Tracing substitutions in a minibinder against a DinB-like protein

The target, a DinB-like domain-containing protein from Bacillales: MNRMELLLHEWDCTFAKEDWYPPLKDALAGLTAAEASWRPPGEAANTIWENLSHLLFYKERLLHRLKGTEQPSTASTNDDTFAPSGGPEDEEAWQADVKRMETLHYELRDVLASIPETSFDQPSPSKPLGLSVFSIIMHDAFHTGQIVQIRKLQGTWPARRSFD

The starting binder, of 86 residues: SMFSEESIEFAKWLKVQPGITLSDDAVYDLLVRFQALMKGKASREAQEALAREYVGDGVSEKDLNAIIQALRDVVLEFDAENGGRV

Here is the predicted structure of the unmutated complex.
């Protein structure tokens, strides 16, 4: 298994492939904007939507790095990345961000699968590409853990099944 | 306790860009000053002016944009690692 094959396996586990931890798709399943906007007690507590916005920002950054284009969204500090697109009444904005995460996940997967493994050996103006991808995988898992914990605290975990 | 591995990679990359000659001290100084600009939420124009102060007016807009993106990435990664929101 080469470096790219290993990273793609773990990339899949971050979103839709079940393995050691709930994938992000399952962690987000069935949430409303109101539930995603609920803030646990504690001075430093983030909402689910703040966590998702933070993840979206860094995935966009990786995508634009891989494409050689400028990221449209910028942040001056890391704290600025915890910026949800709306509040508890903004269900359409919430669903759009959930869909945007799915779109980014698969778009990044396709781009990563298309580049040669030797891209990991190229000089980089910042963190080397392989480490950046690995860091995003770990970062996704870390924040997915926070999202699941918030759902446990608010009483929405496990996700409700649809009885259609 | 600044920009350890990220500043090393940025400095190596910057030194091979055409038309740029900077000492390690100048690269470190640029990073420290750029971090201060970002904490103050400085405009894109201020970011460009600071970068130009070190790399000069002969650097293309494309190369300047890549340098600014790298500067932002290094500063943002450092901010995240050093007590930023998680």
């Amino acid at each position: 298994m080469n470096r790219m094959e290993l990273l793609l396996h773990e990339w899949d586990c971050t979103f839709a492939k079940e393995d050691w931890y709930p994938p992000l798709k399952d962690a987000l399943a069935g949430l409303t904007a109101a539930e995603a906007s609920w803030r646990p007690p504690g001075e430093a507590a983030n909402t689910i939507w703040e966590n998702l916005s933070h993840l979206l920002f860094y995935k966009e950054r990786l995508l634009h790095r891989l494409k050689g284009t400028e990221q449209p969204s910028t942040a001056s500090t890391n704290d600025d990345t915890f910026a949800p697109s709306g509040g508890p009444e903004d269900e359409e904005a919430w669903q759009a961000d959930v869909k945007r995460m799915e779109t980014l996940h698969y778009e990044l997967r396709d781009v990563l699968a298309s580049i040669p493994e030797t891209s990991f050996d190229q000089p980089s103006p910042s963190k080397p590409l392989g480490l950046s991808v690995f860091s995003i995988i770990m970062h996704d898992a870390f924040h997915t853990g926070q999202i699941v914990q918030i759902r446990k605290l608010q009483g929405t975990w496990p996700a409700r099944r649809s009885f259609d | 306790s600044m920009f350890s591995e990220e500043s090393i990679e940025f400095a190596k990359w910057l030194k091979v860009q055409p038309g740029i000659t900077l000492s390690d001290d100048a690269v470190y100084d640029l990073l420290v000053r750029f971090q201060a600009l970002m904490k103050g939420k400085a405009s894109r124009e201020a970011q460009e002016a600071l970068a130009r102060e070190y790399v000069g007016d002969g650097v293309s807009e494309k190369d300047l944009n890549a340098i600014i993106q790298a500067l932002r990435d290094v500063v943002l990664e450092f901010d995240a690692e050093n007590g930023g929101r998680v």

The site combined a helical surface of the target, including Phe57, Tyr58, Arg61 and Asn78, with a loop containing Pro125, Ser126 and Lys127. The binder's fourth helix lay across both, its first helix met the loop, and its tail residue Arg85 formed a salt bridge with target Glu50. All structures and binding effects here were predicted from computer models rather than measured. Each trial made one binder substitution in the parent sequence, meaning the best design up to that point.

The first trial, p.Ala80Leu, enlarged a fourth-helix residue that rested against target Asn78. Predicted binding held. Leucine also reached target Tyr58, but binder Leu76 lost its contact with that ring, so the changes may have cancelled. The parent sequence was kept.

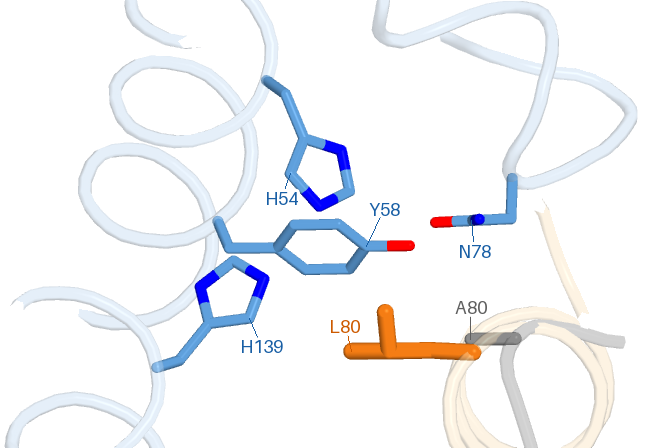
The p.Ala80Leu substitution near target Tyr58 and Asn78, with the old side chain gray, the new one orange and target residues blue. Each close-up shows one of several predicted models, with close polar atoms joined by dashes; the text goes by what most predictions agree on, which may be fewer bonds.

Next door, p.Asp79Leu replaced an aspartate that lay against target Asn78 and hydrogen-bonded to its backbone. The substitution impaired predicted binding and was dropped. Leucine only grazed Asn78, and binder Leu76 lost some packing too. A hydrocarbon side chain cannot accept a hydrogen bond, which probably explained the cost.

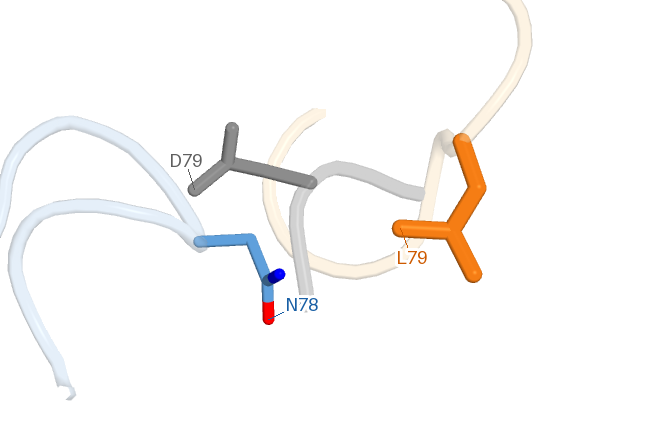
The p.Asp79Leu substitution beside target Asn78, with the old binder laid onto the new pose.

With p.Ala80Ser, the alanine touching target Asn78 acquired a hydroxyl group. Compared with the parent sequence, this produced equivalent modelled binding. Serine kept the same contact, suggesting that the position tolerated polar and nonpolar side chains alike. Alanine stayed.

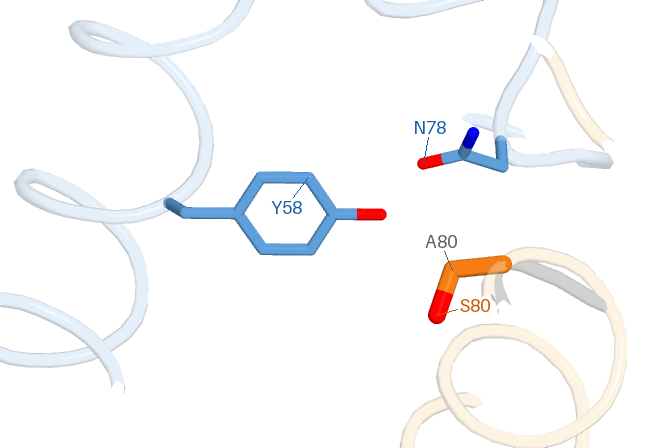
The p.Ala80Ser substitution with target Tyr58 and Asn78.

In the first helix, p.Phe10Ile exchanged a ring that only brushed target Pro125 for a branched side chain. The predicted effect on binding was flat. Isoleucine settled against Pro125, but weaker contacts along the fourth helix may have offset that gain. It was not adopted.

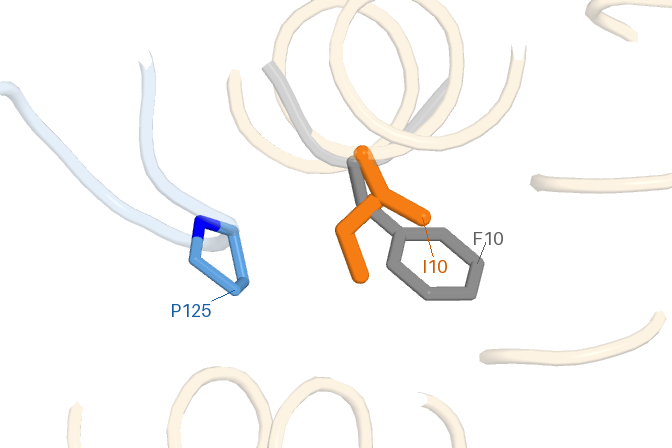
The p.Phe10Ile substitution beside target Pro125.

One helical turn along, p.Trp13Phe shrank a ring that lay on target Ser124 and Pro125. Computed binding held steady, and tryptophan was retained. Phenylalanine lost Ser124 but still covered Pro125, so a smaller aromatic face seemed sufficient against the proline.

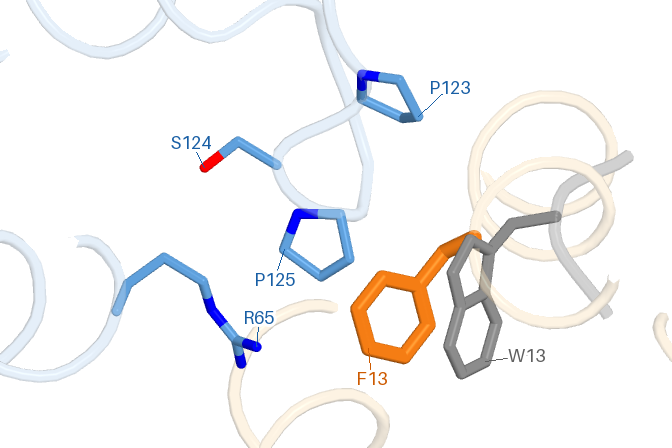
The p.Trp13Phe substitution with target Arg65, Pro123, Ser124 and Pro125.

The substitution p.Arg44Ala trimmed a third-helix arginine that had no consistent contact with the target. It did not move predicted binding and was set aside. Alanine made no contact either, as suited a position with little apparent role at the interface.

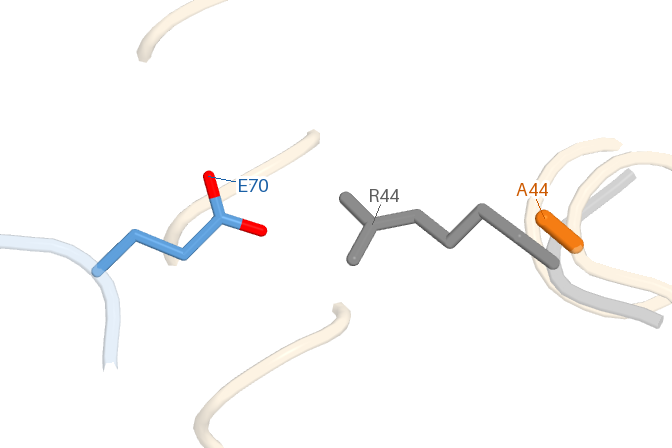
The p.Arg44Ala substitution with target Glu70.

In the binder's tail, p.Gly84Met added a side chain where glycine had skimmed target Asn78 and Asp79. Modelled binding was equivalent, so glycine remained. Methionine merely grazed target Ala44. Binder Glu9 and Phe10 gained contacts with the target loop, while Glu77 lost its salt bridge to target Lys127 and Arg85 lost a backbone hydrogen bond, perhaps an even trade.

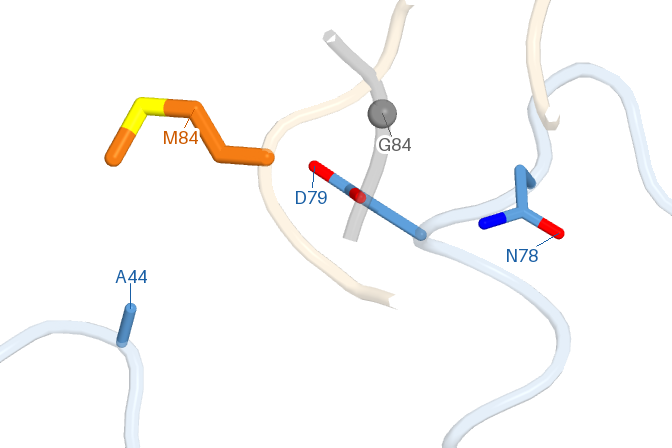
The p.Gly84Met substitution with target Ala44, Asn78 and Asp79.

Back in the first helix, p.Glu6Met replaced a glutamate that was only just in touch with target Lys127. Predicted binding went up, and this became the parent sequence. Methionine packed against target Ser126, binder Glu9 met Ser126 and Lys127, and binder Phe10 formed a backbone hydrogen bond with Pro125. Binder Trp13 left target Ser124, and Asp73 lost its salt bridge to target Arg61. The flexible, nonpolar methionine probably helped seat the helix on the loop, though the Glu9 and Phe10 contacts had also appeared in the previous trial without a net benefit.

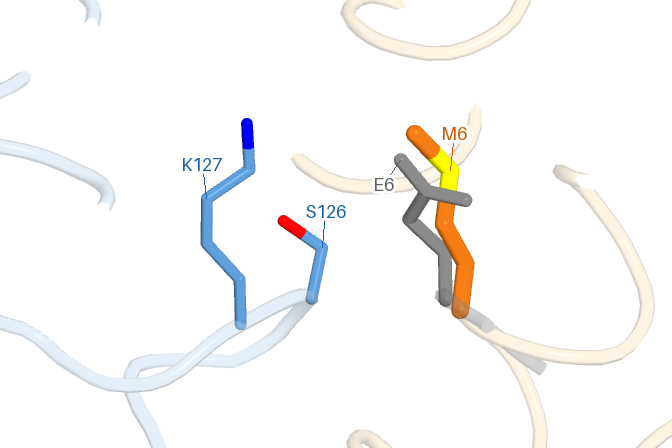
The p.Glu6Met substitution with target Ser126 and Lys127.

In the second helix, p.Gly40Ala added a methyl group to a residue with no lasting target contact. Predicted binding improved, and Ala40 joined Met6 in the parent sequence. Alanine gained no contact, so the interface did not explain the result. Alanine favors a helix more than glycine does and may have steadied the binder itself.

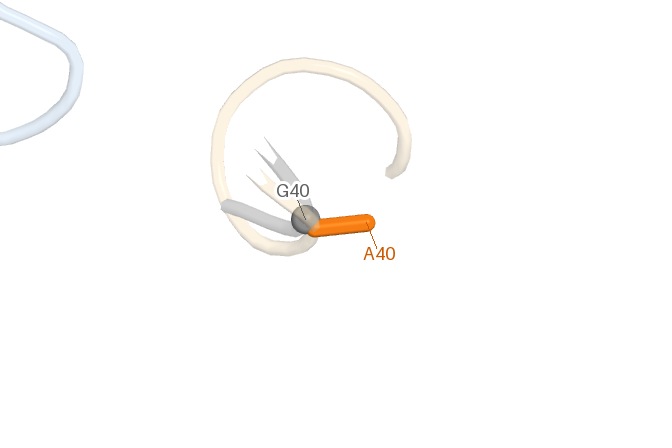
The p.Gly40Ala substitution, with no target residue close enough to be drawn.

The substitution p.Glu77His altered a fourth-helix glutamate that formed salt bridges with target Arg61 and Lys127 and a hydrogen bond with Ser126. It severely impaired predicted binding and was discarded. Histidine kept the hydrogen bond but neither salt bridge, and a restored pairing of binder Asp73 with Arg61 did not compensate. Negative charge between these basic target residues was probably what mattered.

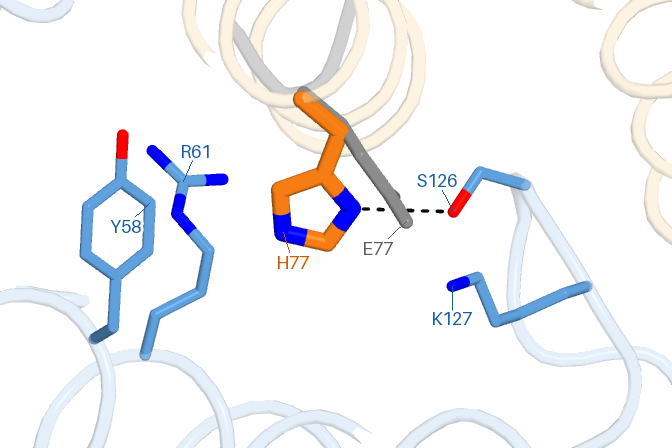
The p.Glu77His substitution with target Tyr58, Arg61, Ser126 and Lys127.

On the same helix, p.Val74Ala shortened a valine nestled against target Pro125 and Ser126. It produced looser modelled binding, so valine stayed. Alanine hardly reached either residue, and the backbone hydrogen bond from binder Phe10 to Pro125 disappeared. Valine's bulk likely helped hold the loop in place.

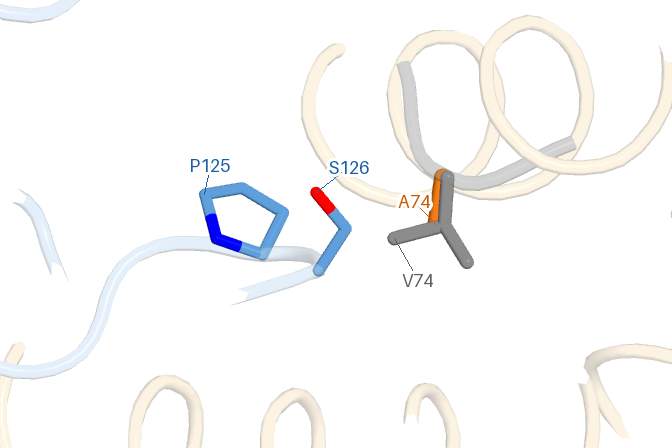
The p.Val74Ala substitution with target Pro125 and Ser126.

Further along that helix, p.Glu81Met removed the charge from a residue in marginal contact with target Lys127. The prediction for binding was flat, and the parent sequence stood. Methionine was just as loosely engaged, suggesting that this peripheral charge mattered much less than that of Glu77.

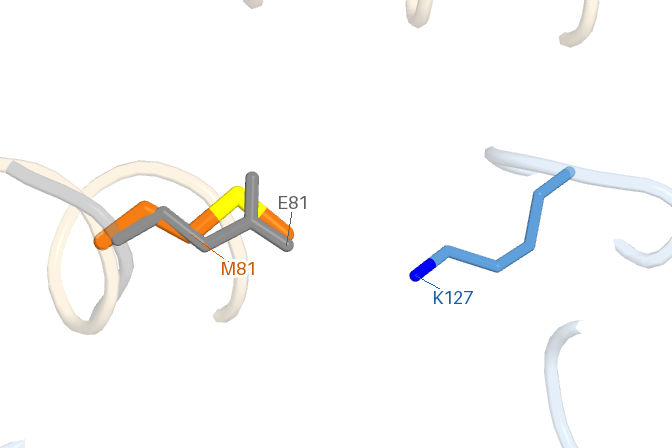
The p.Glu81Met substitution beside target Lys127.

With p.Phe10Tyr, a hydroxyl was added to the residue whose backbone now hydrogen-bonded to target Pro125. Predicted binding held, and phenylalanine was kept. Tyrosine preserved that bond, which involved only main-chain atoms, and its hydroxyl apparently added nothing.

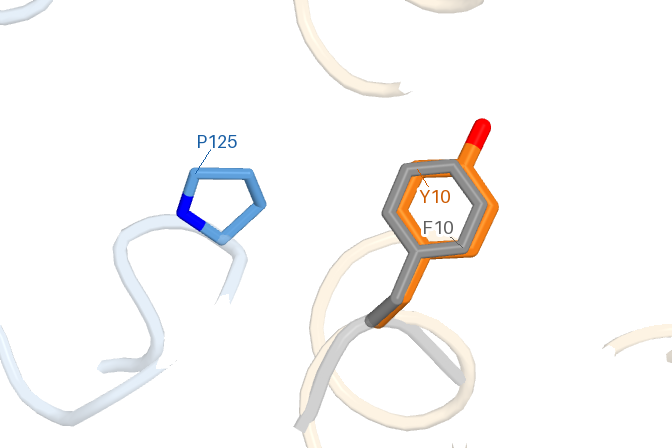
The p.Phe10Tyr substitution beside target Pro125.

Near the start of the first helix, p.Glu5Asp shortened an acidic residue that made no regular target contact. It left computed binding about where it was and was not carried forward. Aspartate also stayed clear of the target, so the length probably made little difference.

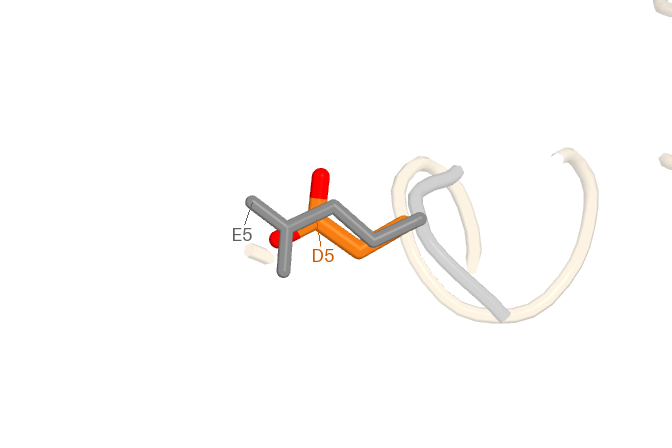
The p.Glu5Asp substitution, with no target residue close enough to be drawn.

The substitution p.Asp79Ala cut back the aspartate that packed against target Asn78 and bonded to its backbone. Compared with the parent sequence, it produced far looser predicted binding and was rejected. Alanine lost all steady contact with the target. Since leucine had also fared poorly here, the likely requirement was a hydrogen-bond acceptor, which bulk alone could not replace.

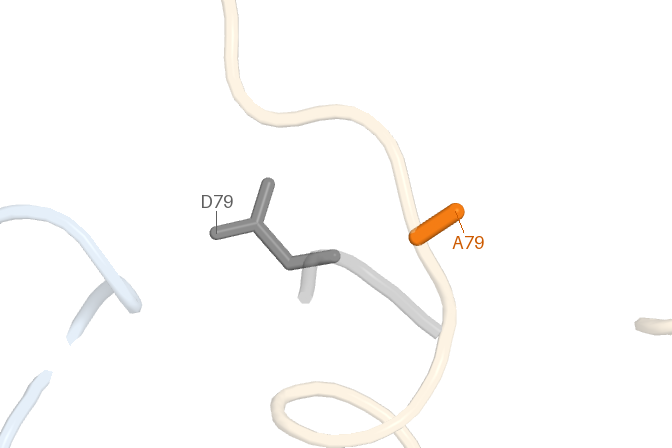
The p.Asp79Ala substitution, with the old binder laid onto the new pose and no target residue close enough to be drawn.

In the loop after the second helix, p.Lys41Arg exchanged one basic residue for another. The lysine had paired with target Asp80 in the starting design, but in the parent sequence it only brushed target Ser76. Predicted binding went up, and the substitution was kept. Arginine lay against Ser76 and formed a salt bridge with Asp80, probably helped by its longer reach and broad guanidinium group.

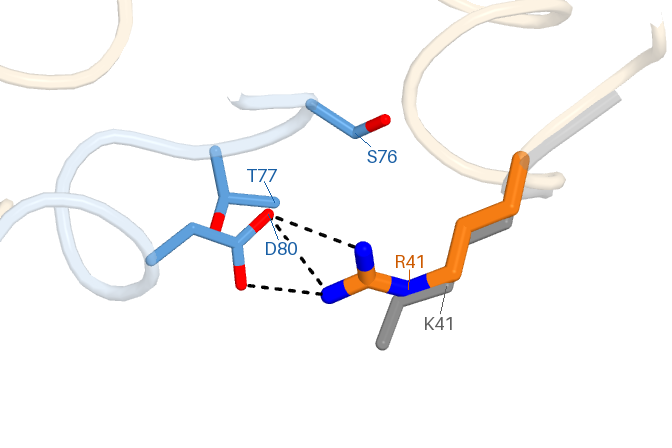
The p.Lys41Arg substitution with target Ser76, Thr77 and Asp80.

The best design overall carried p.Glu6Met, p.Gly40Ala and p.Lys41Arg. It was predicted to bind far better than the starting design, with a confidently modelled interface.

Its sequence: SMFSEMSIEFAKWLKVQPGITLSDDAVYDLLVRFQALMKARASREAQEALAREYVGDGVSEKDLNAIIQALRDVVLEFDAENGGRV

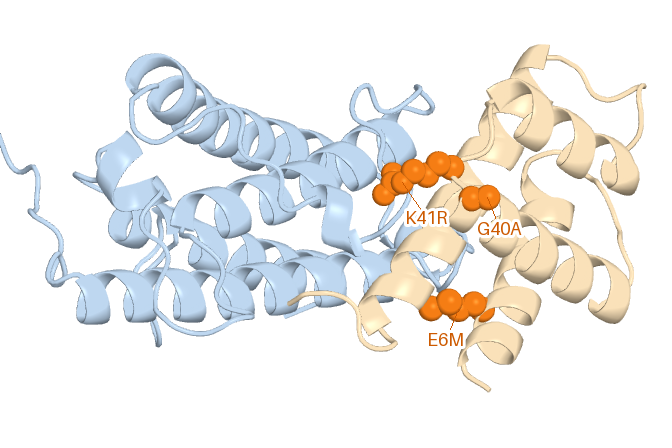
The whole final complex, with the target pale blue, the binder pale orange and side chains that differ from the start as orange spheres.

For this target, the predictions favored a binder with well-placed charges and close packing on the loop. Binder position 77 needed an acidic side chain between target Arg61 and Lys127, and position 79 an acceptor such as aspartate for the backbone of target Asn78. Arginine at position 41 suited target Asp80. Against target Pro125 and Ser126, the models preferred valine at 74 and methionine at 6, while alanine at 40 seemed to help indirectly. Binder Leu76, on target Phe57, and Arg85, paired with target Glu50, also sat in the final interface but were never substituted. Positions 5, 10, 13, 44, 80, 81 and 84 tolerated the changes tried without predicted gain. The changes to avoid, by these predictions, were removing the charge at 77, putting a nonpolar residue at 79 and shrinking the side chain at 74.